Mutating an antibody Fv against methylmalonyl-CoA epimerase

The target is a bacterial methylmalonyl-CoA epimerase, an enzyme that interconverts the two epimers of methylmalonyl-CoA. The site spans helices, strands and loops, where acidic and basic side chains lie among nonpolar ones.

Target sequence: MTKKINHIGVAVKSLEAAIPFYRDVLGMHFEGTEEVAEQKVRVAFLAVGESRIELLEPTDENSPVAKFLEKNGEGTHHIAYEVDDLEAALTRLKEQGVRLIDETPRLGAHDTKIAFLHPKSSGGVLTELCQGH

Starting Fv: VH: QVQLQQSGPRLVRPSQTLSLTCAISGDSITSRYSDWSWIRQSPSRGLEWLGRTRANVGVSNYYAVSVKSRITVNPDTSRNQFTLQLNSVTPEDTALYYCARDLLILGVDVYIDYWGQGTLVTVSS VL: QSALTQPASVSGSPGQSITISCTGTSSDVGYSDFVSWYQQHPDKAPKVLLYDVDLRASGVSSRFSGSKSGNTASLTISGLQAEDQADYHCSSEAKGQLLVFGGGTKLTVL

The two are predicted to dock like this:
């Protein structure tokens, strides 16, 4: 079902403070930042092998990322796994009683299909499945 | 700024089809982070969500159990609008009908951030 | 399906706090933290106040706060003002990506 980790989202209080560790200390390739106003988040992209670290900074106190930071501090927010056939995966997971946030795909970055699983399904980690196109 | 503009007839006879249109400006019906809903309001039932369409990865529709045998929501990407069709209406379908944008945040939140102006539809002989 | 349960009316005096409850089931309010609250003045469309139980929409005063315990969510309005007189609606996501509203609560500011 899953092929690889596509990315790991990491909640941080400040992109400026967090980026140097990944870019300069760990030597990851910094690909830039993006603000996603609808999501109330700024994202920094750092490539490592076939995967990315996505640092998530809230743009205001009412961001879901800000709520995460308040409750948990900085740390892993979500993990995205790549699958070959997202619709088939969701059908199988639903039949197995896995709690889903998305029962059908939505559009992700770069024309990808994505779907979120409920965090309770994985013991508290928000899980994303994605399919390239 | 997002605006939702509704149009359609205000009087429909019993057993006919209720049809309404919602035109979107300031956003795209294929927006990555949005679904598009129809909601109605009556004194006896309050707000009642009828269904939604997700049009950014093909078309996926979700309908409330109470109406799913009679409802169709159709996106029209070329006109940036979506329609409600409710078949076989009765006087109990008399209500103020709203179209709306459902905003999705990081896969966890579904809330309605923009509403149309409302259309009062009366079902009567 | 069944509407979420809200009190039909509540009242309060200016400056006081009031709380409006929204009770559902383990299939909606108890299923996830996707609870929202809407304010509706007469002859107007509803306007979102809170989402995700306790996050405020843009431009919403910090006088509005939310909480959830089990199958019941609550909206609290502190420092009550005359303009808060309106109808208040809760909503919750339910299993199957459905949305369910409460019956609504009329708030009177005396």
């Amino acid at each position: 079902m899953t092929k690889k980790i596509n990315h790991i989202g990491v909640a941080v209080k400040s992109l400026e403070a967090a980026i140097p560790f990944y870019r300069d200390v760990l030597g990851m390739h910094f690909e830039g930042t993006e603000e996603v106003a609808e999501q109330k988040v700024r994202v920094a992209f750092l490539a490592v092998g076939e995967s990315r670290i996505e640092l998530l900074e809230p743009t205001d106190e009412n961001s879901p990322v800000a709520k995460f930071l308040e409750k948990n501090g900085e740390g892993t927010h979500h993990i995205a796994y790549e699958v070959d056939d997202l619709e088939a995966a969701l059908t199988r997971l639903k039949e197995q009683g896995v709690r889903l946030i998305d029962e059908t795909p939505r559009l992700g970055a770069h024309d990808t299909k994505i779907a979120f699983l409920h965090p309770k399904s994985s013991g508290g980690v928000l899980t994303e499945l994605c399919q390239g196109h | 700024q997002v605006q939702l503009q509704q149009s359609g007839p205000r009087l429909v006879r019993p057993s006919q089809t209720l049809s309404l249109t919602c035109a979107i400006s300031g956003d795209s019906i294929t927006s990555r982070y949005s679904d598009w809903s129809w909601i109605r309001q009556s004194p006896s039932r309050g707000l009642e969500w009828l269904g939604r369409t997700r049009a950014n990865v093909g078309v996926s529709n979700y309908y409330a159990v109470s109406v799913k045998s009679r409802i169709t929501v159709n996106p029209d990407t070329s006109r940036n609008q979506f329609t409600l069709q409710l078949n076989s209406v009765t006087p109990e379908d008399t209500a103020l009908y709203y179209c709306a944008r459902d905003l999705l945040i990081l896969g966890v939140d579904v809330y309605i951030d923009y509403w149309g102006q409302g259309t009062l539809v009366t079902v009567s002989s | 399906q069944s509407a979420l349960t809200q009190p039909a009316s509540v009242s309060g005096s200016p400056g006081q706090s009031i709380t409006i409850s929204c009770t559902g089931t383990s299939s909606d309010v108890g299923y996830s933290d996707f609870v929202s609250w809407y304010q509706q003045h007469p002859d107007k469309a509803p306007k979102v106040l809170l989402y995700d139980v306790d996050l405020r929409a843009s431009g919403v005063s910090s006088r509005f706060s939310g909480s959830k315990s089990g199958n019941t969510a609550s909206l609290t309005i502190s420092g009550l003002q005359a303009e808060d007189q309106a109808d208040y609606h809760c909503s919750s996501e339910a299993k199957g990506q459905l949305l369910v509203f409460g019956g609504g609560t009329k708030l009177t500011v005396l």

Every structure and binding outcome here comes from computational prediction, and none is measured. Binder residues carry H: for the heavy chain or L: for the light chain, and unprefixed residues belong to the target. Numbering runs sequentially along each chain. Each variant is made from the running best, initially the starting Fv.

1. Problem: Judge the H:Leu103Gly variant: does predicted binding to the target drop? Solution: Yes, it drops sharply. This CDR-H3 leucine only grazes Glu38, yet with glycine the Fv has no reliable placement on the target. So light a contact hardly explains the loss. Glycine may loosen a loop that the leucine helps to shape.

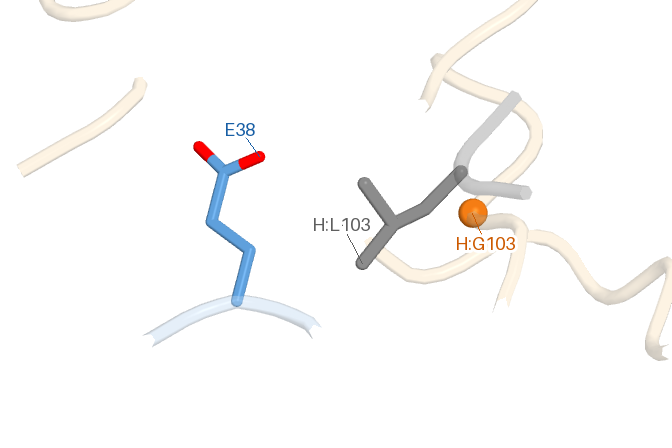
H:Leu103Gly is shown near Glu38, with the old residue in gray, the new one in orange and the target in blue. Here and below, any dashes link polar atoms that lie close in one sampled model; the text counts only contacts that most of the models share.

2. Problem: If we make H:Leu104Gly and L:Tyr51Arg, do we lose affinity? Solution: Yes, predicted affinity falls steeply. In CDR-H3, H:Leu104 rests against Arg106 and hydrogen-bonds through its backbone to Gln39. The framework residue L:Tyr51 hydrogen-bonds to Lys40 and the Asn62 backbone. The variant's binding mode is uncertain. Lost packing or a new positive charge near Lys40 could be responsible, but the pairing leaves this open.

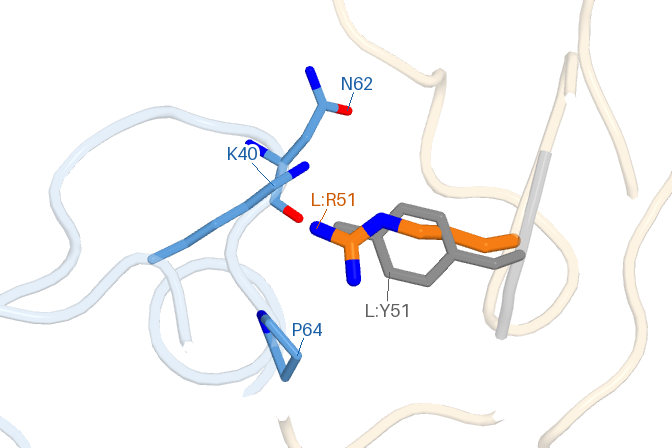
L:Tyr51Arg is laid onto the earlier design's pose beside Lys40, Asn62 and Pro64.

3. Problem: Does H:Val57Pro weaken or strengthen binding to the target? Solution: It greatly weakens predicted binding. The CDR-H2 valine nestles against Arg106, Leu107 and Lys113, whereas the proline variant yields no dependable complex. Proline restricts the backbone and lacks an amide hydrogen, so it may distort the loop at this patch.

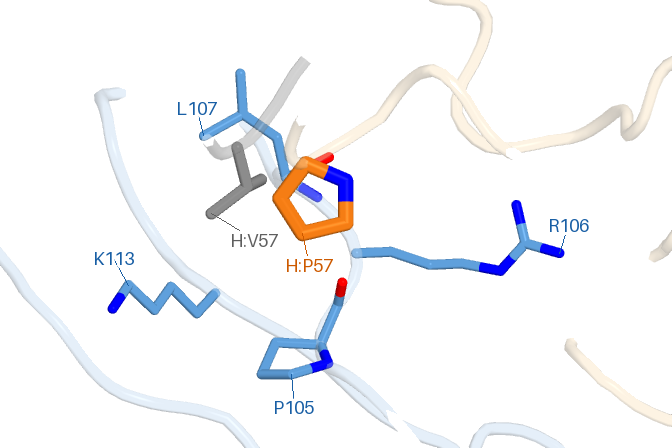
H:Val57Pro is shown with Pro105, Arg106, Leu107 and Lys113.

4. Problem: Describe how the variant with L:Asp54Trp and L:Arg56Ser binds the target compared with the running best. Solution: It is predicted to bind far more weakly. In CDR-L2, L:Asp54 forms a salt bridge with Lys67, while L:Arg56 forms one with Glu61 and makes a backbone hydrogen bond to Asn62. The new contacts cannot be assigned. Removing both complementary charges plausibly hurts, though neither mutation is tested alone.

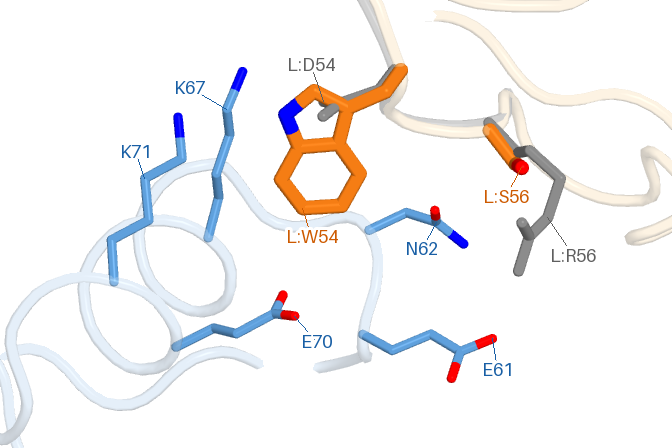
L:Asp54Trp and L:Arg56Ser are overlaid on the earlier design's pose near Glu61, Asn62 and Lys67.

5. Problem: Judge the variant with H:Gly107Ile and L:Arg56Tyr: does predicted binding drop? Solution: Yes, it drops. The CDR-H3 glycine brushes Ile101, Arg106 and Phe116, and L:Arg56 pairs with Glu61. The variant settles into no convincing pose. Isoleucine may crowd the loop, and tyrosine cannot form a salt bridge, so either could contribute.

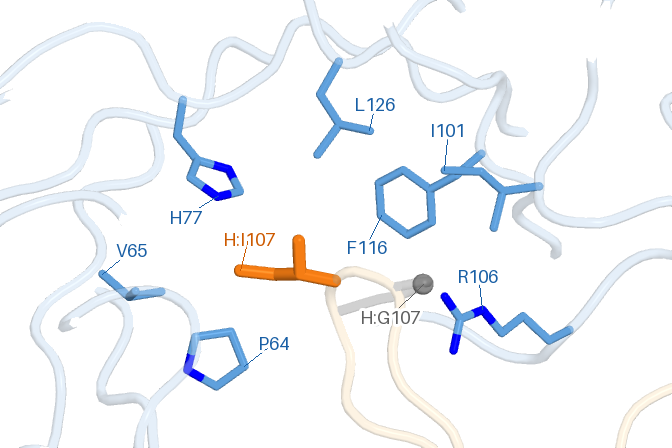
H:Gly107Ile is shown with surrounding residues including Ile101, Arg106 and Phe116.

6. Problem: If we make H:Asp109Arg, do we lose affinity? Solution: No, we gain predicted affinity, and this variant becomes the running best. The CDR-H3 aspartate only skims Pro64, and the arginine has no persistent target contact, so the benefit is probably indirect. Elsewhere, H:Asp35 gains a salt bridge with Arg106, H:Arg54 gains a hydrogen bond to the Pro105 backbone, and H:Ile105 now leans on Lys40. L:Tyr51 loses its hydrogen bond to that lysine.

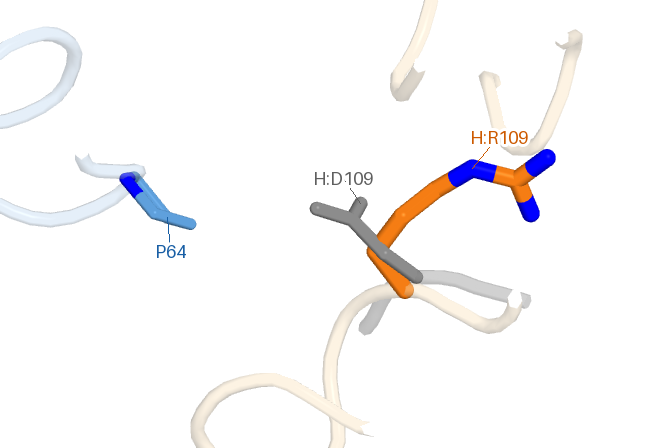
H:Asp109Arg is shown with Pro64.

7. Problem: Does combining H:Arg32Tyr with L:Tyr31Val weaken or strengthen binding? Solution: It weakens predicted binding. In CDR-H1, the arginine lies along Leu107, Gly108 and Ala109, while tyrosine keeps only Leu107. In CDR-L1, L:Tyr31 packs against Arg99 and makes a backbone hydrogen bond to it, while valine merely brushes Arg99 and His118. H:Val57 picks up Pro105, but thinner contact at either mutated position may outweigh that.

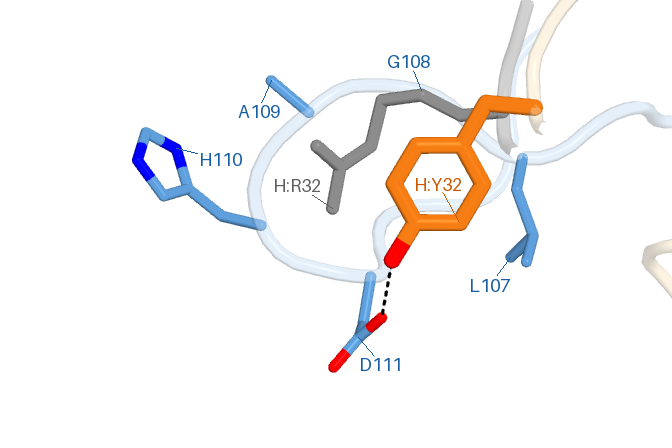
H:Arg32Tyr is shown beside the stretch from Leu107 to Asp111.

8. Problem: Describe how the variant with H:Arg54Ser and H:Leu103Tyr binds compared with the running best. Solution: Its modelled binding is much weaker. In CDR-H2, H:Arg54 forms a salt bridge with Asp102, hydrogen-bonds to Thr104 and the Pro105 backbone, and lies against Arg106 despite their like charges. Serine offers just a hydrogen bond to Arg106. H:Tyr103 bonds to the backbone of Glu38, which leucine only grazed, and other heavy-chain residues gain contacts with Thr104, Pro105 and Arg106. Losing the arginine's network is a plausible cause, but the tyrosine may share the blame.

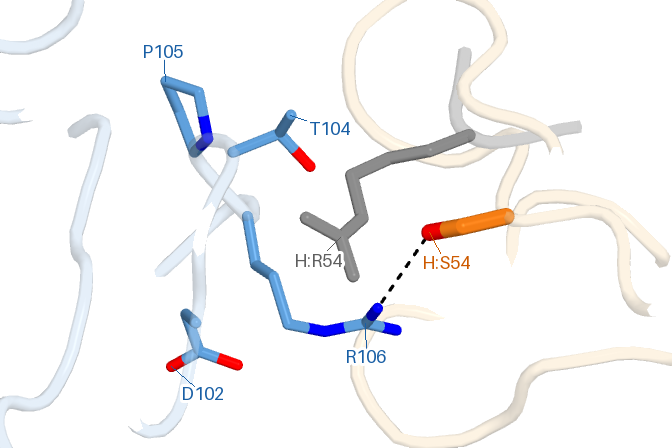
H:Arg54Ser is shown with Asp102, Thr104, Pro105 and Arg106.

9. Problem: Judge the H:Ile105Tyr variant: does computed binding drop? Solution: Yes, by a wide margin. This CDR-H3 isoleucine fits against Gln39, Lys40 and Pro64, and with tyrosine no trustworthy arrangement emerges. The longer, rigid aromatic side chain probably fits poorly where a compact aliphatic one sits.

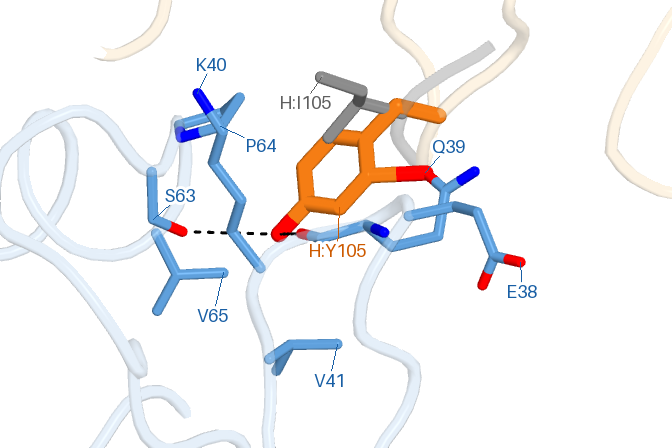
H:Ile105Tyr is shown with neighbors including Gln39, Lys40 and Pro64.

10. Problem: If we make H:Ile105Arg, do we lose affinity? Solution: Yes, expected affinity falls heavily. The isoleucine's packing against Gln39, Lys40 and Pro64 again gives way to an uncertain pose. Repulsion from Lys40 could contribute, but neutral tyrosine also fares badly, so size and shape offer the simpler shared explanation.

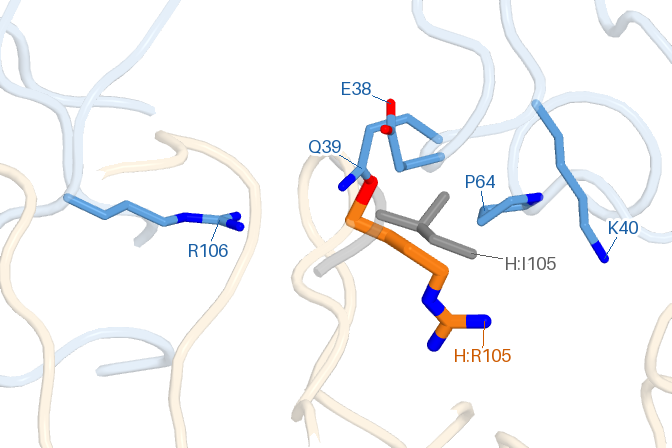
H:Ile105Arg is shown with Glu38, Gln39, Lys40, Pro64 and Arg106.

11. Problem: Does combining H:Asn56Tyr with H:Val57Tyr weaken or strengthen binding? Solution: It severely weakens predicted binding. H:Asn56 touches Leu107 and hydrogen-bonds to its backbone, while H:Val57 meets Arg106, Leu107 and Lys113. The tyrosines cannot be placed with confidence, and adjacent rings may overcrowd CDR-H2. Together with the proline result, this suggests that valine suits its position, although the effect of H:Val57Tyr is not isolated.

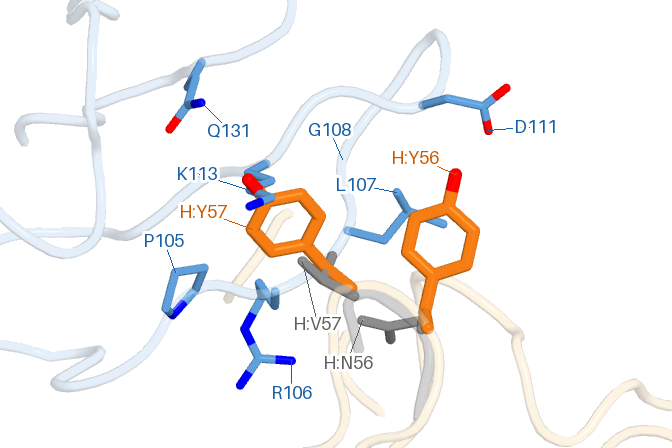
H:Asn56Tyr and H:Val57Tyr are laid onto the earlier design's pose near Arg106, Leu107 and Lys113.

12. Problem: Describe how the variant with L:Arg56Thr and L:Gly96Asn binds compared with the running best. Solution: It is computed to bind far more weakly. L:Arg56 engages Glu61 and Asn62, and the CDR-L3 glycine lightly touches Glu103. The variant's contacts are unresolved. Every replacement of L:Arg56 has accompanied a loss, which suggests that it matters, but each has come with a second mutation.

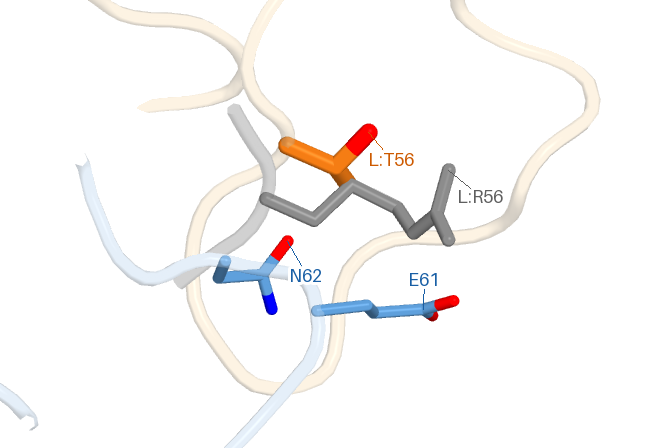
L:Arg56Thr is shown with Glu61 and Asn62.

13. Problem: Judge the L:Lys95Arg variant: does predicted binding drop? Solution: No, it holds about steady, and the running best is unchanged. Neither residue at this CDR-L3 position keeps a target contact, and the charge is preserved. The H:Asp35 salt bridge with Arg106 and a hydrogen bond from H:Arg54 to Thr104 disappear, suggesting that neither is essential.

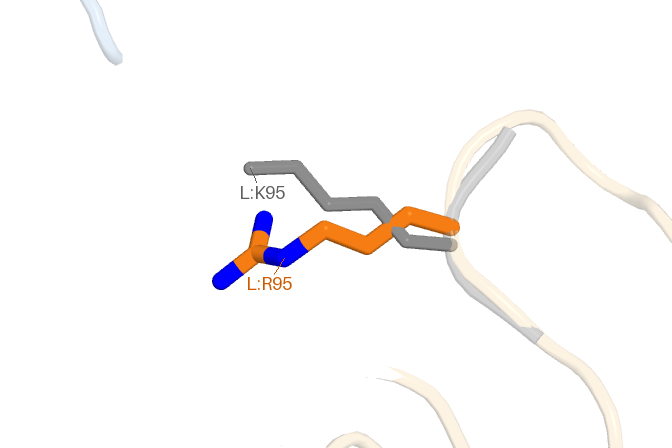
L:Lys95Arg is shown with no target residue close enough to draw.

14. Problem: If we make H:Leu104Tyr, do we lose affinity? Solution: No, predicted affinity rises, and this variant becomes the running best. Like leucine, tyrosine makes a backbone hydrogen bond to Gln39 and rests against Arg106. Elsewhere, H:Ser60 gains a hydrogen bond to Thr104. An aromatic ring may suit the positive guanidinium group of Arg106 better, though the contacts alone do not establish this.

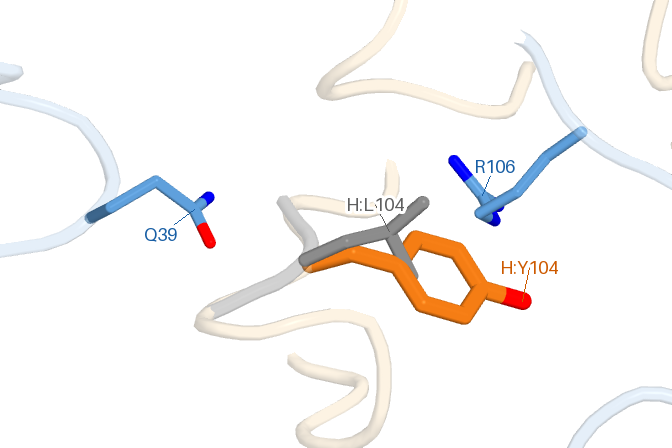
H:Leu104Tyr is shown with Gln39 and Arg106.

15. Problem: Does combining H:Arg32Lys with L:Val29Ile weaken or strengthen binding? Solution: It greatly strengthens predicted binding, and both mutations are kept. Lysine retains the positive charge and the packing against Leu107, trading a backbone hydrogen bond to Arg106 for a bond to the Gly108 backbone. In CDR-L1, neither valine nor isoleucine has a lasting target contact. H:Tyr104 now touches and hydrogen-bonds to Asp102, and H:Leu106 packs against Gln39, while H:Asn56 releases Leu107 and H:Arg54 loses its bond to the Thr104 backbone. The interface appears to resettle, and neither mutation can take sole credit.

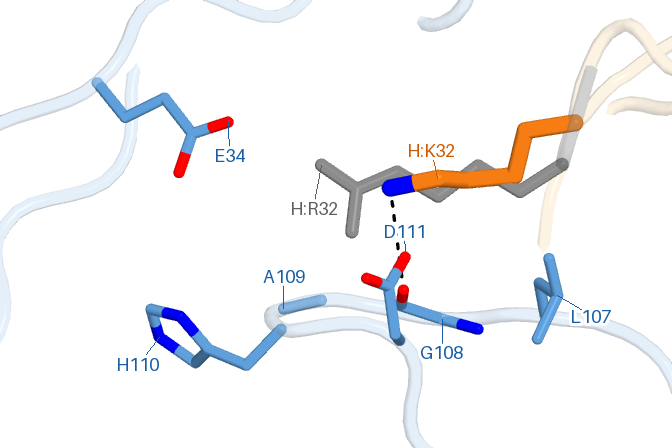
H:Arg32Lys is shown with Glu34 and the stretch from Leu107 to Asp111.

The overall best design carries H:Arg32Lys, H:Leu104Tyr, H:Asp109Arg and L:Val29Ile. It is predicted to bind far better than the starting Fv, and its interface is modelled with confidence.

Final Fv: VH: QVQLQQSGPRLVRPSQTLSLTCAISGDSITSKYSDWSWIRQSPSRGLEWLGRTRANVGVSNYYAVSVKSRITVNPDTSRNQFTLQLNSVTPEDTALYYCARDLYILGVRVYIDYWGQGTLVTVSS VL: QSALTQPASVSGSPGQSITISCTGTSSDIGYSDFVSWYQQHPDKAPKVLLYDVDLRASGVSSRFSGSKSGNTASLTISGLQAEDQADYHCSSEAKGQLLVFGGGTKLTVL

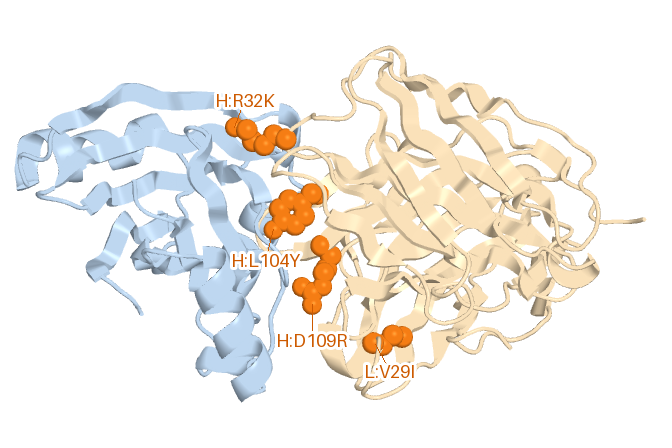
The final complex is shown with the target in pale blue, the binder in pale orange and the side chains that differ from the start as orange spheres.

In CDR-H3, the predictions favor an aromatic H:Tyr104 against Asp102 and Arg106, a compact aliphatic H:Ile105 against Pro64, and leucine at H:103 beside Glu38. They prefer arginine to aspartate at H:109, which reaches Ile101 in the final complex. Along the stretch from Thr104 to Gly108, they favor the long, hydrogen-bonding H:Arg54, the small branched H:Val57, and H:Lys32 in combination with L:Val29Ile.

On the light chain, where the evidence for interface residues comes from paired mutations, the predictions favor keeping acidic L:Asp54 opposite Lys67, L:Tyr51 and L:Arg56 beside Asn62, and aromatic L:Tyr31 against Arg99. Overall, they argue against replacing H:Leu103 or H:Leu104 with glycine, enlarging H:Ile105, putting proline at H:57 or paired tyrosines at H:56 and H:57, and stripping the charges from CDR-L2. Of these warnings, those against H:Leu103Gly, H:Val57Pro and the H:Ile105 replacements are the firmest, because they rest on single mutations.